Client: The target is dihydroneopterin aldolase: MPTSREVAIFEAGIKLGALYHQFVGTPVSLESAELLERAIERSVLSQPFVKSVHVSINKDLIKKSENRFGYCELEGKMLQVELFVEVEGETVRALLEVDETGYPLMRLEE

The starting design is an 83-residue minibinder: MDKLFKLMEEAAKSSPEEFEEAFKKVEDYAKELLKETGDKDEVRYMIHKAMVELLEKYEDNNTLIVKAILVASKASKAIKAAN

The two are predicted to dock like this:
């Protein structure tokens, strides 16, 4: 039988992975970035076990990637996510953020 | 914009059983727009604008917001992949 902490870790990983695959590739612009951040947060926050979530989209990277119409595809390297999952009192903190090489890395942090 | 928005709205509101048919209408119309414009980036921009309108119209409806983003992402990918 998995412990509450093991379940929380599993849920945090699933939720970050789902978030990444659901939203990466979505068109985004400087104008829409904040709206999209809030929409993603609301979507994730409504799921079971989610205690809190913060989403930030790197606007400098949008600016560098935008086409002549002023939008680009949301890329993983643009996303920063902090997710807190709680299962039966056990809280797990999970992050999506770029590492030193620019790779969008998902990891646990306590 | 009006027709693209309405088709995307219908797809976002559709049941899981109806989604494939509703989304096909979005995809087909977006491909018609591609034939008219000859510009994938412009059509994908139209899809983006329609998504933003849906997010603003339904900001208190989390389920519909998620489906609107899904519809926009799928449609944009379909246009990106079109020949």
């Amino acid at each position: 039988m998995p412990t509450s902490r093991e379940v929380a870790i599993f849920e945090a990983g699933i939720k970050l992975g789902a978030l990444y695959h659901q939203f990466v590739g979505t068109p985004v612009s400087l104008e829409s970035a904040e709206l999209l951040e809030r929409a993603i947060e609301r979507s994730v926050l409504s799921q079971p076990f989610v205690k809190s979530v913060h989403v930030s989209i790197n606007k400098d990277l949008i600016k560098k990637s935008e086409n002549r119409f002023g939008y680009c595809e949301l890329e993983g390297k643009m996303l920063q996510v902090e997710l807190f999952v709680e299962v039966e009192g056990e809280t797990v903190r999970a992050l999506l953020e770029v590492d030193e090489t620019g790779y969008p890395l998902m990891r646990l942090e306590e | 914009m009006d027709k693209l928005f309405k088709l995307m709205e219908e797809a976002a509101k559709s049941s899981p059983e109806e989604f494939e048919e509703a989304f096909k209408k979005v995809e087909d119309y977006a491909k018609e727009l591609l034939k008219e414009t000859g510009d994938k980036d412009e059509v994908r921009y139209m899809i983006h604008k329609a998504m933003v309108e849906l997010l603003e119209k339904y900001e208190d409806n989390n389920t519909l917001i998620v489906k609107a983003i899904l519809v926009a992402s799928k449609a944009s990918k379909a246009i990106k992949a079109a020949n």

Where does it sit?

Consultant: Binder helices 3 and 4 lie across the target's F23, the strand from G25 to V28, and the helical face running from S32 to S46. One end of helix 3 also meets the target's R68, F69, Y71 and E73. Every structure and outcome here is computed, not measured. Each mutant is compared with the baseline, the best design up to that point.

Client: What does M51K/I65L do, in helices 3 and 4?

Consultant: Predicted binding is about the same. M51 rests against the target's T26, while lysine hydrogen-bonds to T26 and the P27 backbone. L65 keeps the contact with target A39 and adds R42. Elsewhere, binder H48 loses its hydrogen bond to P27, so gains and losses may cancel. The starting design remains the baseline.

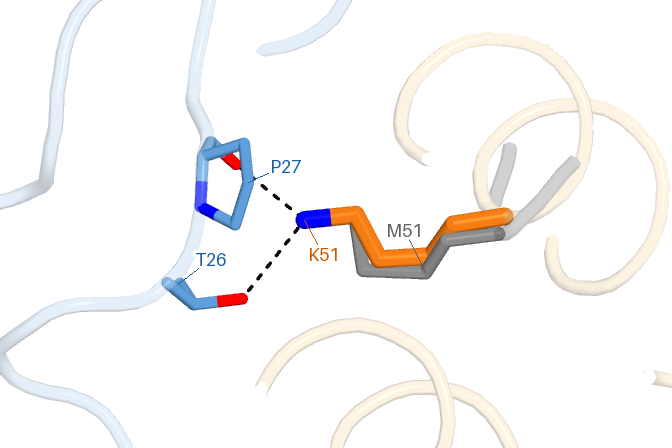
M51K beside target T26 and P27, with the old side chain gray, the new one orange and target residues blue. Only one of the repeated predictions is pictured each time, with dashes for its possible hydrogen bonds; the text follows the consensus of the predictions, so the two can differ.

Client: And K40E/Y45K, both in helix 3?

Consultant: Predicted affinity is far lower. Position 40 only grazes the target's Y71 either way. K45 still meets target F69 and Y71, but a flexible, charged chain is probably a poor substitute for a ring against those aromatics. Binder H48 and S76 also lose contacts with target P27. Either mutation could contribute, and neither is kept.

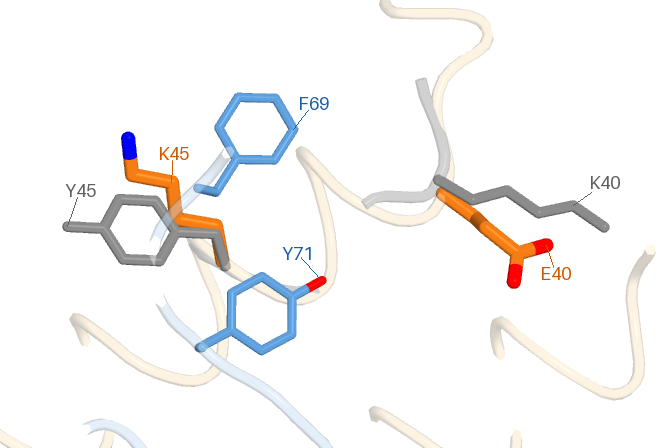
Y45K and K40E with target F69 and Y71.

Client: What about E42V, on the same helix?

Consultant: It scores below the baseline. Glutamate and valine both lie against the target's F69, so the contacts don't explain the drop. Valine's weaker preference for helices is one possibility.

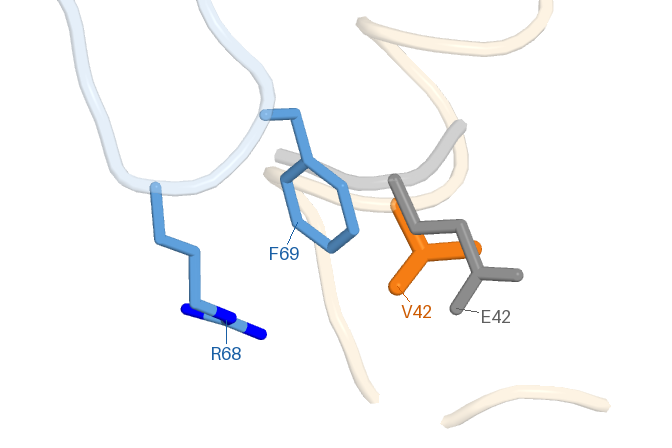
E42V near target R68 and F69.

Client: How does S76A fare in helix 4?

Consultant: Predicted binding is weaker. Both side chains touch the target's P27, and serine makes no hydrogen bond to the target, which leaves the cause unclear. Serine stays.

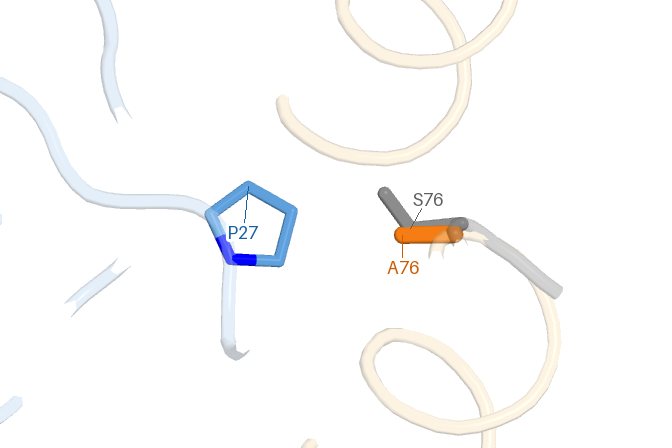
S76A beside target P27.

Client: Then N62Q, near the start of helix 4?

Consultant: It scores level with the baseline. The longer amide keeps asparagine's contact with the target's R42 and adds a hydrogen bond to that residue's backbone. An extra bond need not help, since polar groups give up water to form it. The mutation is not adopted.

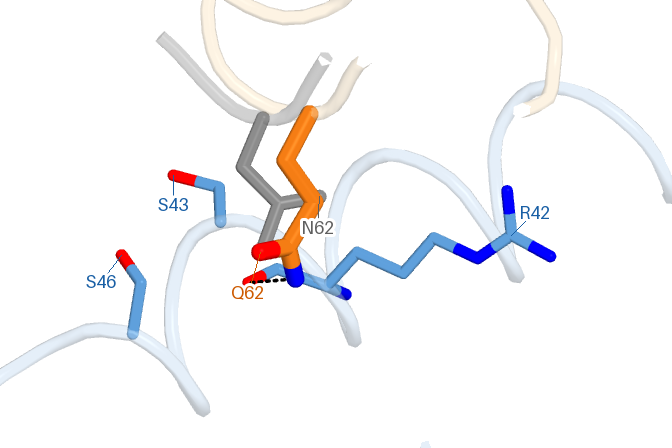
N62Q with target R42, S43 and S46.

Client: What happens with L55F in helix 3?

Consultant: Predicted affinity falls. Leucine sits against the target's L35, and phenylalanine spreads to L36 and A39 as well. The chemistry suits this nonpolar patch, so the trouble may be the shape of the rigid ring. Leucine is retained.

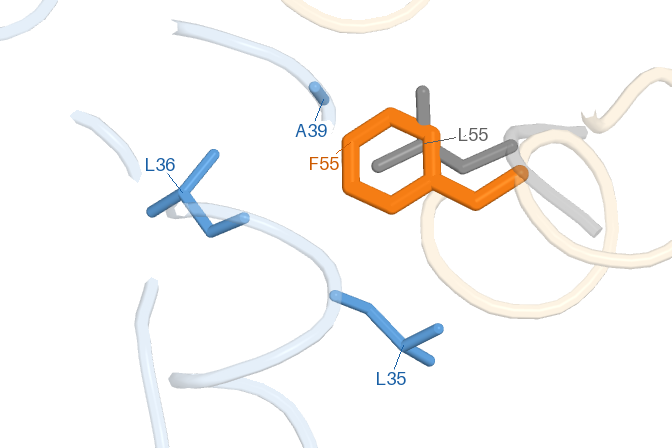
L55F facing target L35, L36 and A39.

Client: And R44Y/H48Y, a turn apart in helix 3?

Consultant: That mutant scores below the baseline. Y44 still touches the target's Y71 but cannot replace arginine's salt bridge to E73. Y48 covers target P27, V28, S29 and S32, keeping histidine's hydrogen bond to S29 while losing those to S32 and the P27 backbone. The lost polar pairings could account for this, though the two positions can't be separated.

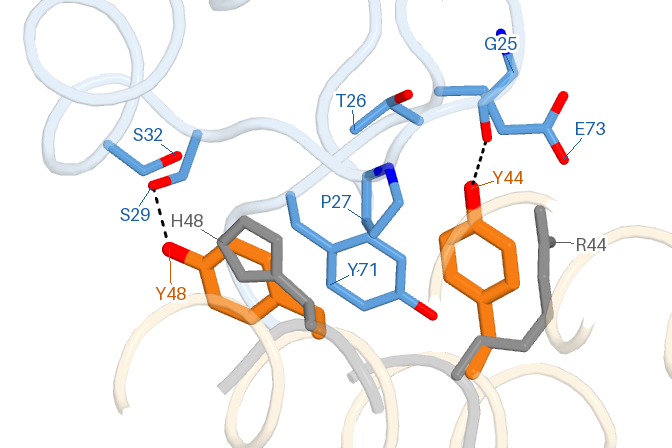
H48Y and R44Y with target G25 to P27, S29, S32, Y71 and E73.

Client: What does M51Y do by itself?

Consultant: It weakens predicted binding. Methionine lies against the target's T26, whereas tyrosine only brushes T26 and L36. A flexible chain seems to fit here more easily than a broad ring, so methionine stays.

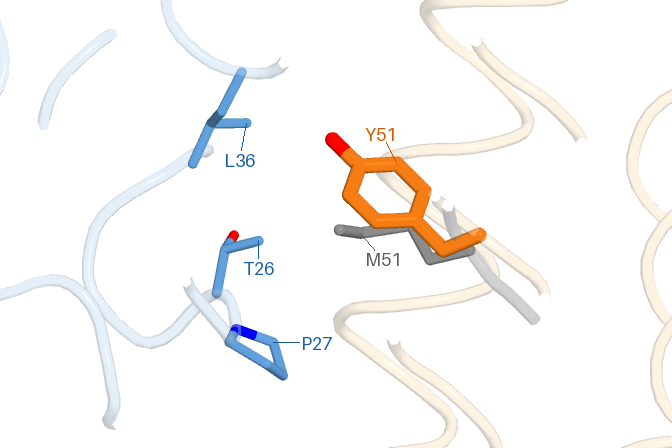
M51Y near target T26, P27 and L36.

Client: How about R44L/H48Q?

Consultant: Predicted affinity is lower. L44 keeps the contact with the target's Y71 but forfeits the E73 salt bridge. Q48 preserves the hydrogen bonds to target S29 and S32, yet loses the V28 contact and the bond to the P27 backbone. Holding on to the serines is evidently not enough in this pair, and the baseline stands.

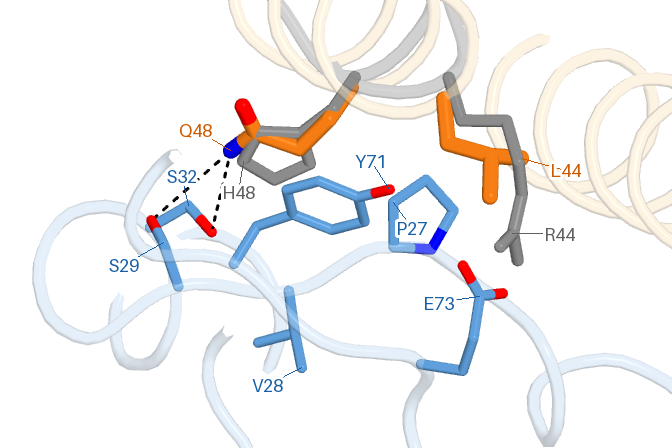
H48Q and R44L with target P27, V28, S29, S32, Y71 and E73.

Client: What about H48L/N62P?

Consultant: Predicted binding is far stronger, and this becomes the baseline. L48 gives up histidine's hydrogen bonds and nestles against the target's P27, V28 and Y71. Position 62 trades target R42 for S46, and sits near a helix start, where proline is usually tolerated. Binder V52, L55 and I69 also gain contacts with target L35, A39 and T26, respectively.

A closer nonpolar fit is a plausible explanation, though the credit belongs to the pair. Unlike the earlier mutants at position 48, this one also keeps binder R44.

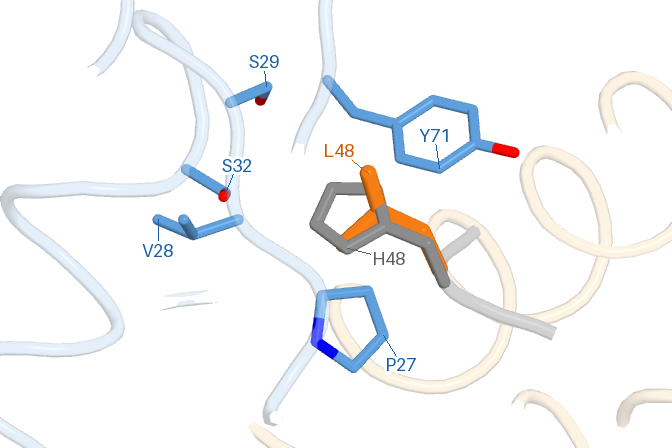
H48L with target P27, V28, S29, S32 and Y71.

Client: On that baseline, what does Y45M/M51Y do?

Consultant: It lowers predicted affinity. M45 touches the target's F69 and Y71, as tyrosine does, but has no ring to offer them. This time Y51 reaches target T26 and P27 and hydrogen-bonds to the P27 backbone, while binder I65 loses target R42. Tyrosine at 51 also scores lower alone, so the loss can't simply be assigned to position 45. Both are dropped.

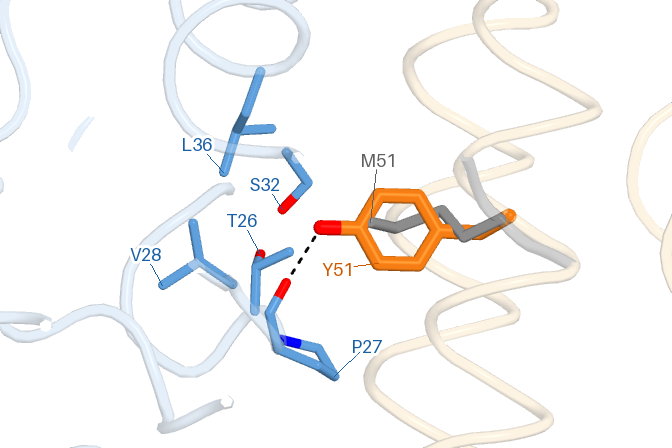
M51Y with target T26, P27, V28, S32 and L36.

Client: And D41E/R44L in helix 3?

Consultant: It scores far below the baseline. E41 keeps aspartate's contacts with the target's R68, F69 and Y71 and adds N67. L44 loses the salt bridge to target E73, and binder I69 and S73 let go of T26. Every mutant lacking R44 scores lower, which points to that bridge, although each carries a second mutation.

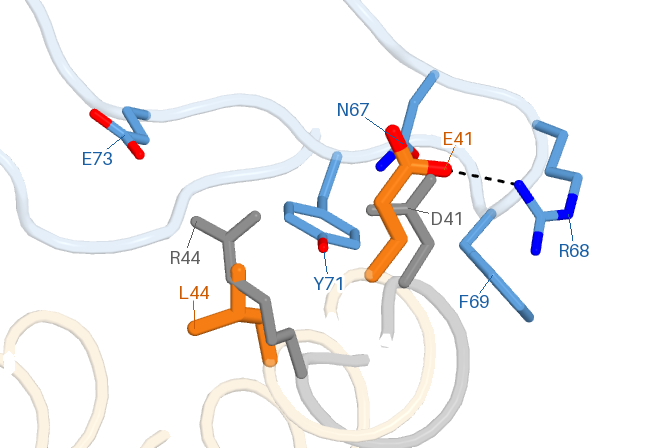
D41E and R44L with target N67, R68, F69, Y71 and E73.

Client: What about K35R, in helix 2?

Consultant: Predicted binding is essentially unchanged. Neither residue makes lasting contact with the target, and the positive charge is conserved. Lysine stays.

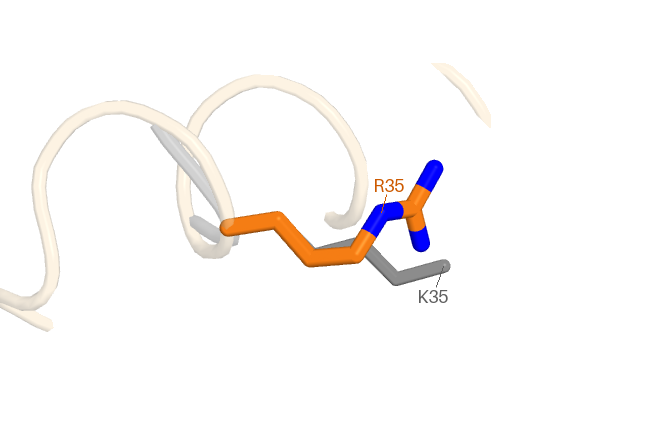
K35R, with no target residue close enough to draw.

Client: And K24A, also in helix 2?

Consultant: It scores about even with the baseline. This position is off the interface too, and removing its charge makes no evident difference, so the mutation is not carried forward.

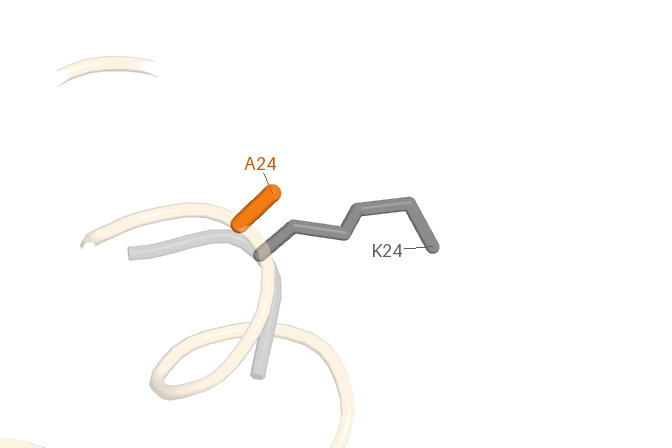
K24A, with no target residue in drawing range.

Client: How does D39Q/I65V do?

Consultant: Predicted affinity is lower. In the loop before helix 3, D39 forms a salt bridge with the target's R68, which neutral glutamine reduces to a hydrogen bond. The shorter V65 keeps target A39 but no longer reaches R42. Either loss could matter, and the baseline holds.

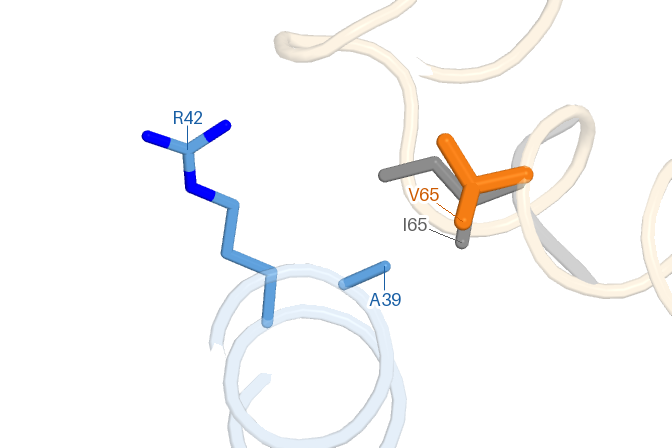
I65V beside target A39 and R42.

Client: What about E59D, in the loop between helices 3 and 4?

Consultant: Predicted binding hardly moves. The shorter aspartate loses glutamate's salt bridge to the target's R42, but the backbone hydrogen bond to R42 survives. This bridge appears dispensable, though with nothing gained, glutamate stays.

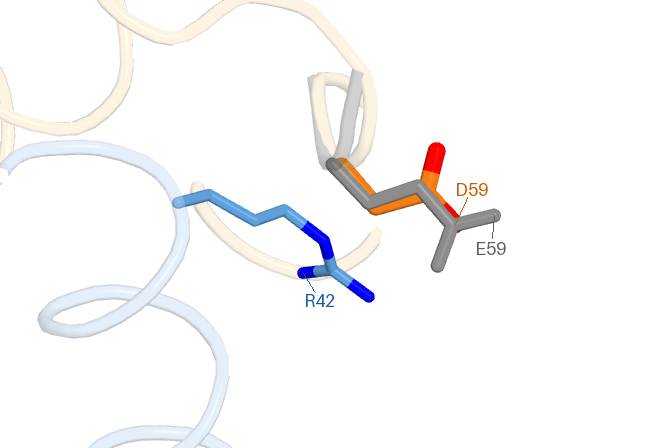
E59D beside target R42.

Client: And S73K, in helix 4?

Consultant: Predicted affinity is higher, making this the new baseline. Serine hydrogen-bonds to the target's T26. Lysine instead stretches along G25 and T26 and hydrogen-bonds to the backbone of H21, Q22 and V24. Backbone carbonyls at the end of a helix are good partners for a positive amino group, and lysine probably supplies the reach that serine lacks.

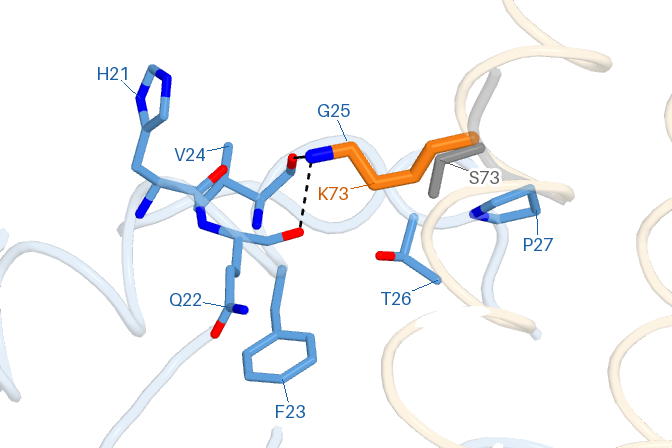
S73K with the target segment from H21 to P27.

Client: What does P62N/I65Q do?

Consultant: It scores about the same as the baseline. N62 exchanges proline's contact with target S46 for R42 and S43, with hydrogen bonds to the backbone of A39 and S43. Q65 only skims A39 and R42, where isoleucine sits firmly, and binder V52 and L55 lose target L35 and A39, respectively. The mutant is not adopted. It hints that L48 matters more than P62 in their joint gain, but the accompanying I65Q leaves that uncertain.

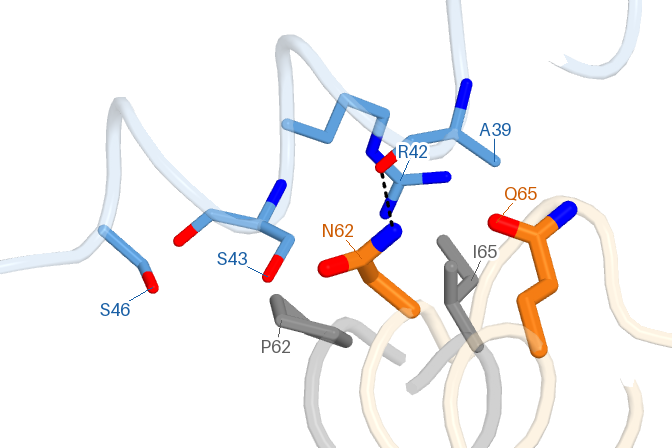
P62N and I65Q with target A39, R42, S43 and S46.

Client: Which design comes out best overall?

Consultant: The one carrying H48L/N62P/S73K. It scores far above the start, and its interface is predicted with confidence.

Its sequence is: MDKLFKLMEEAAKSSPEEFEEAFKKVEDYAKELLKETGDKDEVRYMILKAMVELLEKYEDNPTLIVKAILVAKKASKAIKAAN

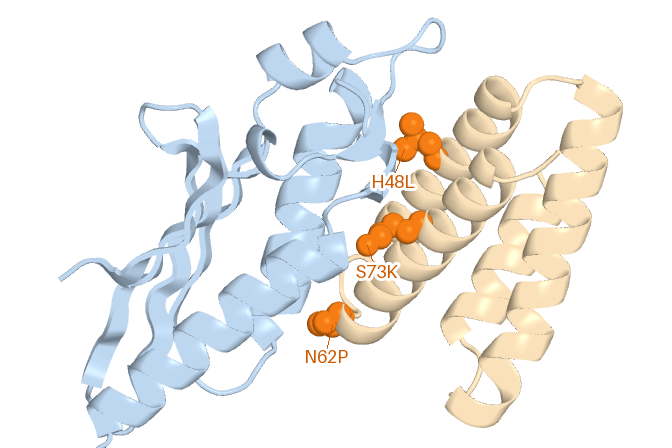
The whole final complex, with the target pale blue, the binder pale orange and side chains that differ from the start as orange spheres.

Client: So what does this target want from a binder?

Consultant: The predictions favor a nonpolar center with well-placed charges around it. Binder L48 meets target P27, V28 and Y71, and M51 meets T26. Binder V52, L55, I65 and I69 supply aliphatic side chains for the surface formed by target F23, L35, L36 and A39. The clearest single gain is lysine at binder position 73, long enough to reach the target backbone at H21, Q22 and V24.

At the other end, the predictions favor keeping binder Y45 against target F69 and Y71, R44 paired with E73, and D39 paired with R68, although that evidence comes from double mutants. Binder position 62 accepts proline or an amide, position 59 takes either acid, and the mutations at 24 and 35 make little difference.

They argue against the larger rings of M51Y and L55F, and against E42V and S76A. Extra contacts alone are a poor guide, since several mutants gain them with no rise in predicted affinity.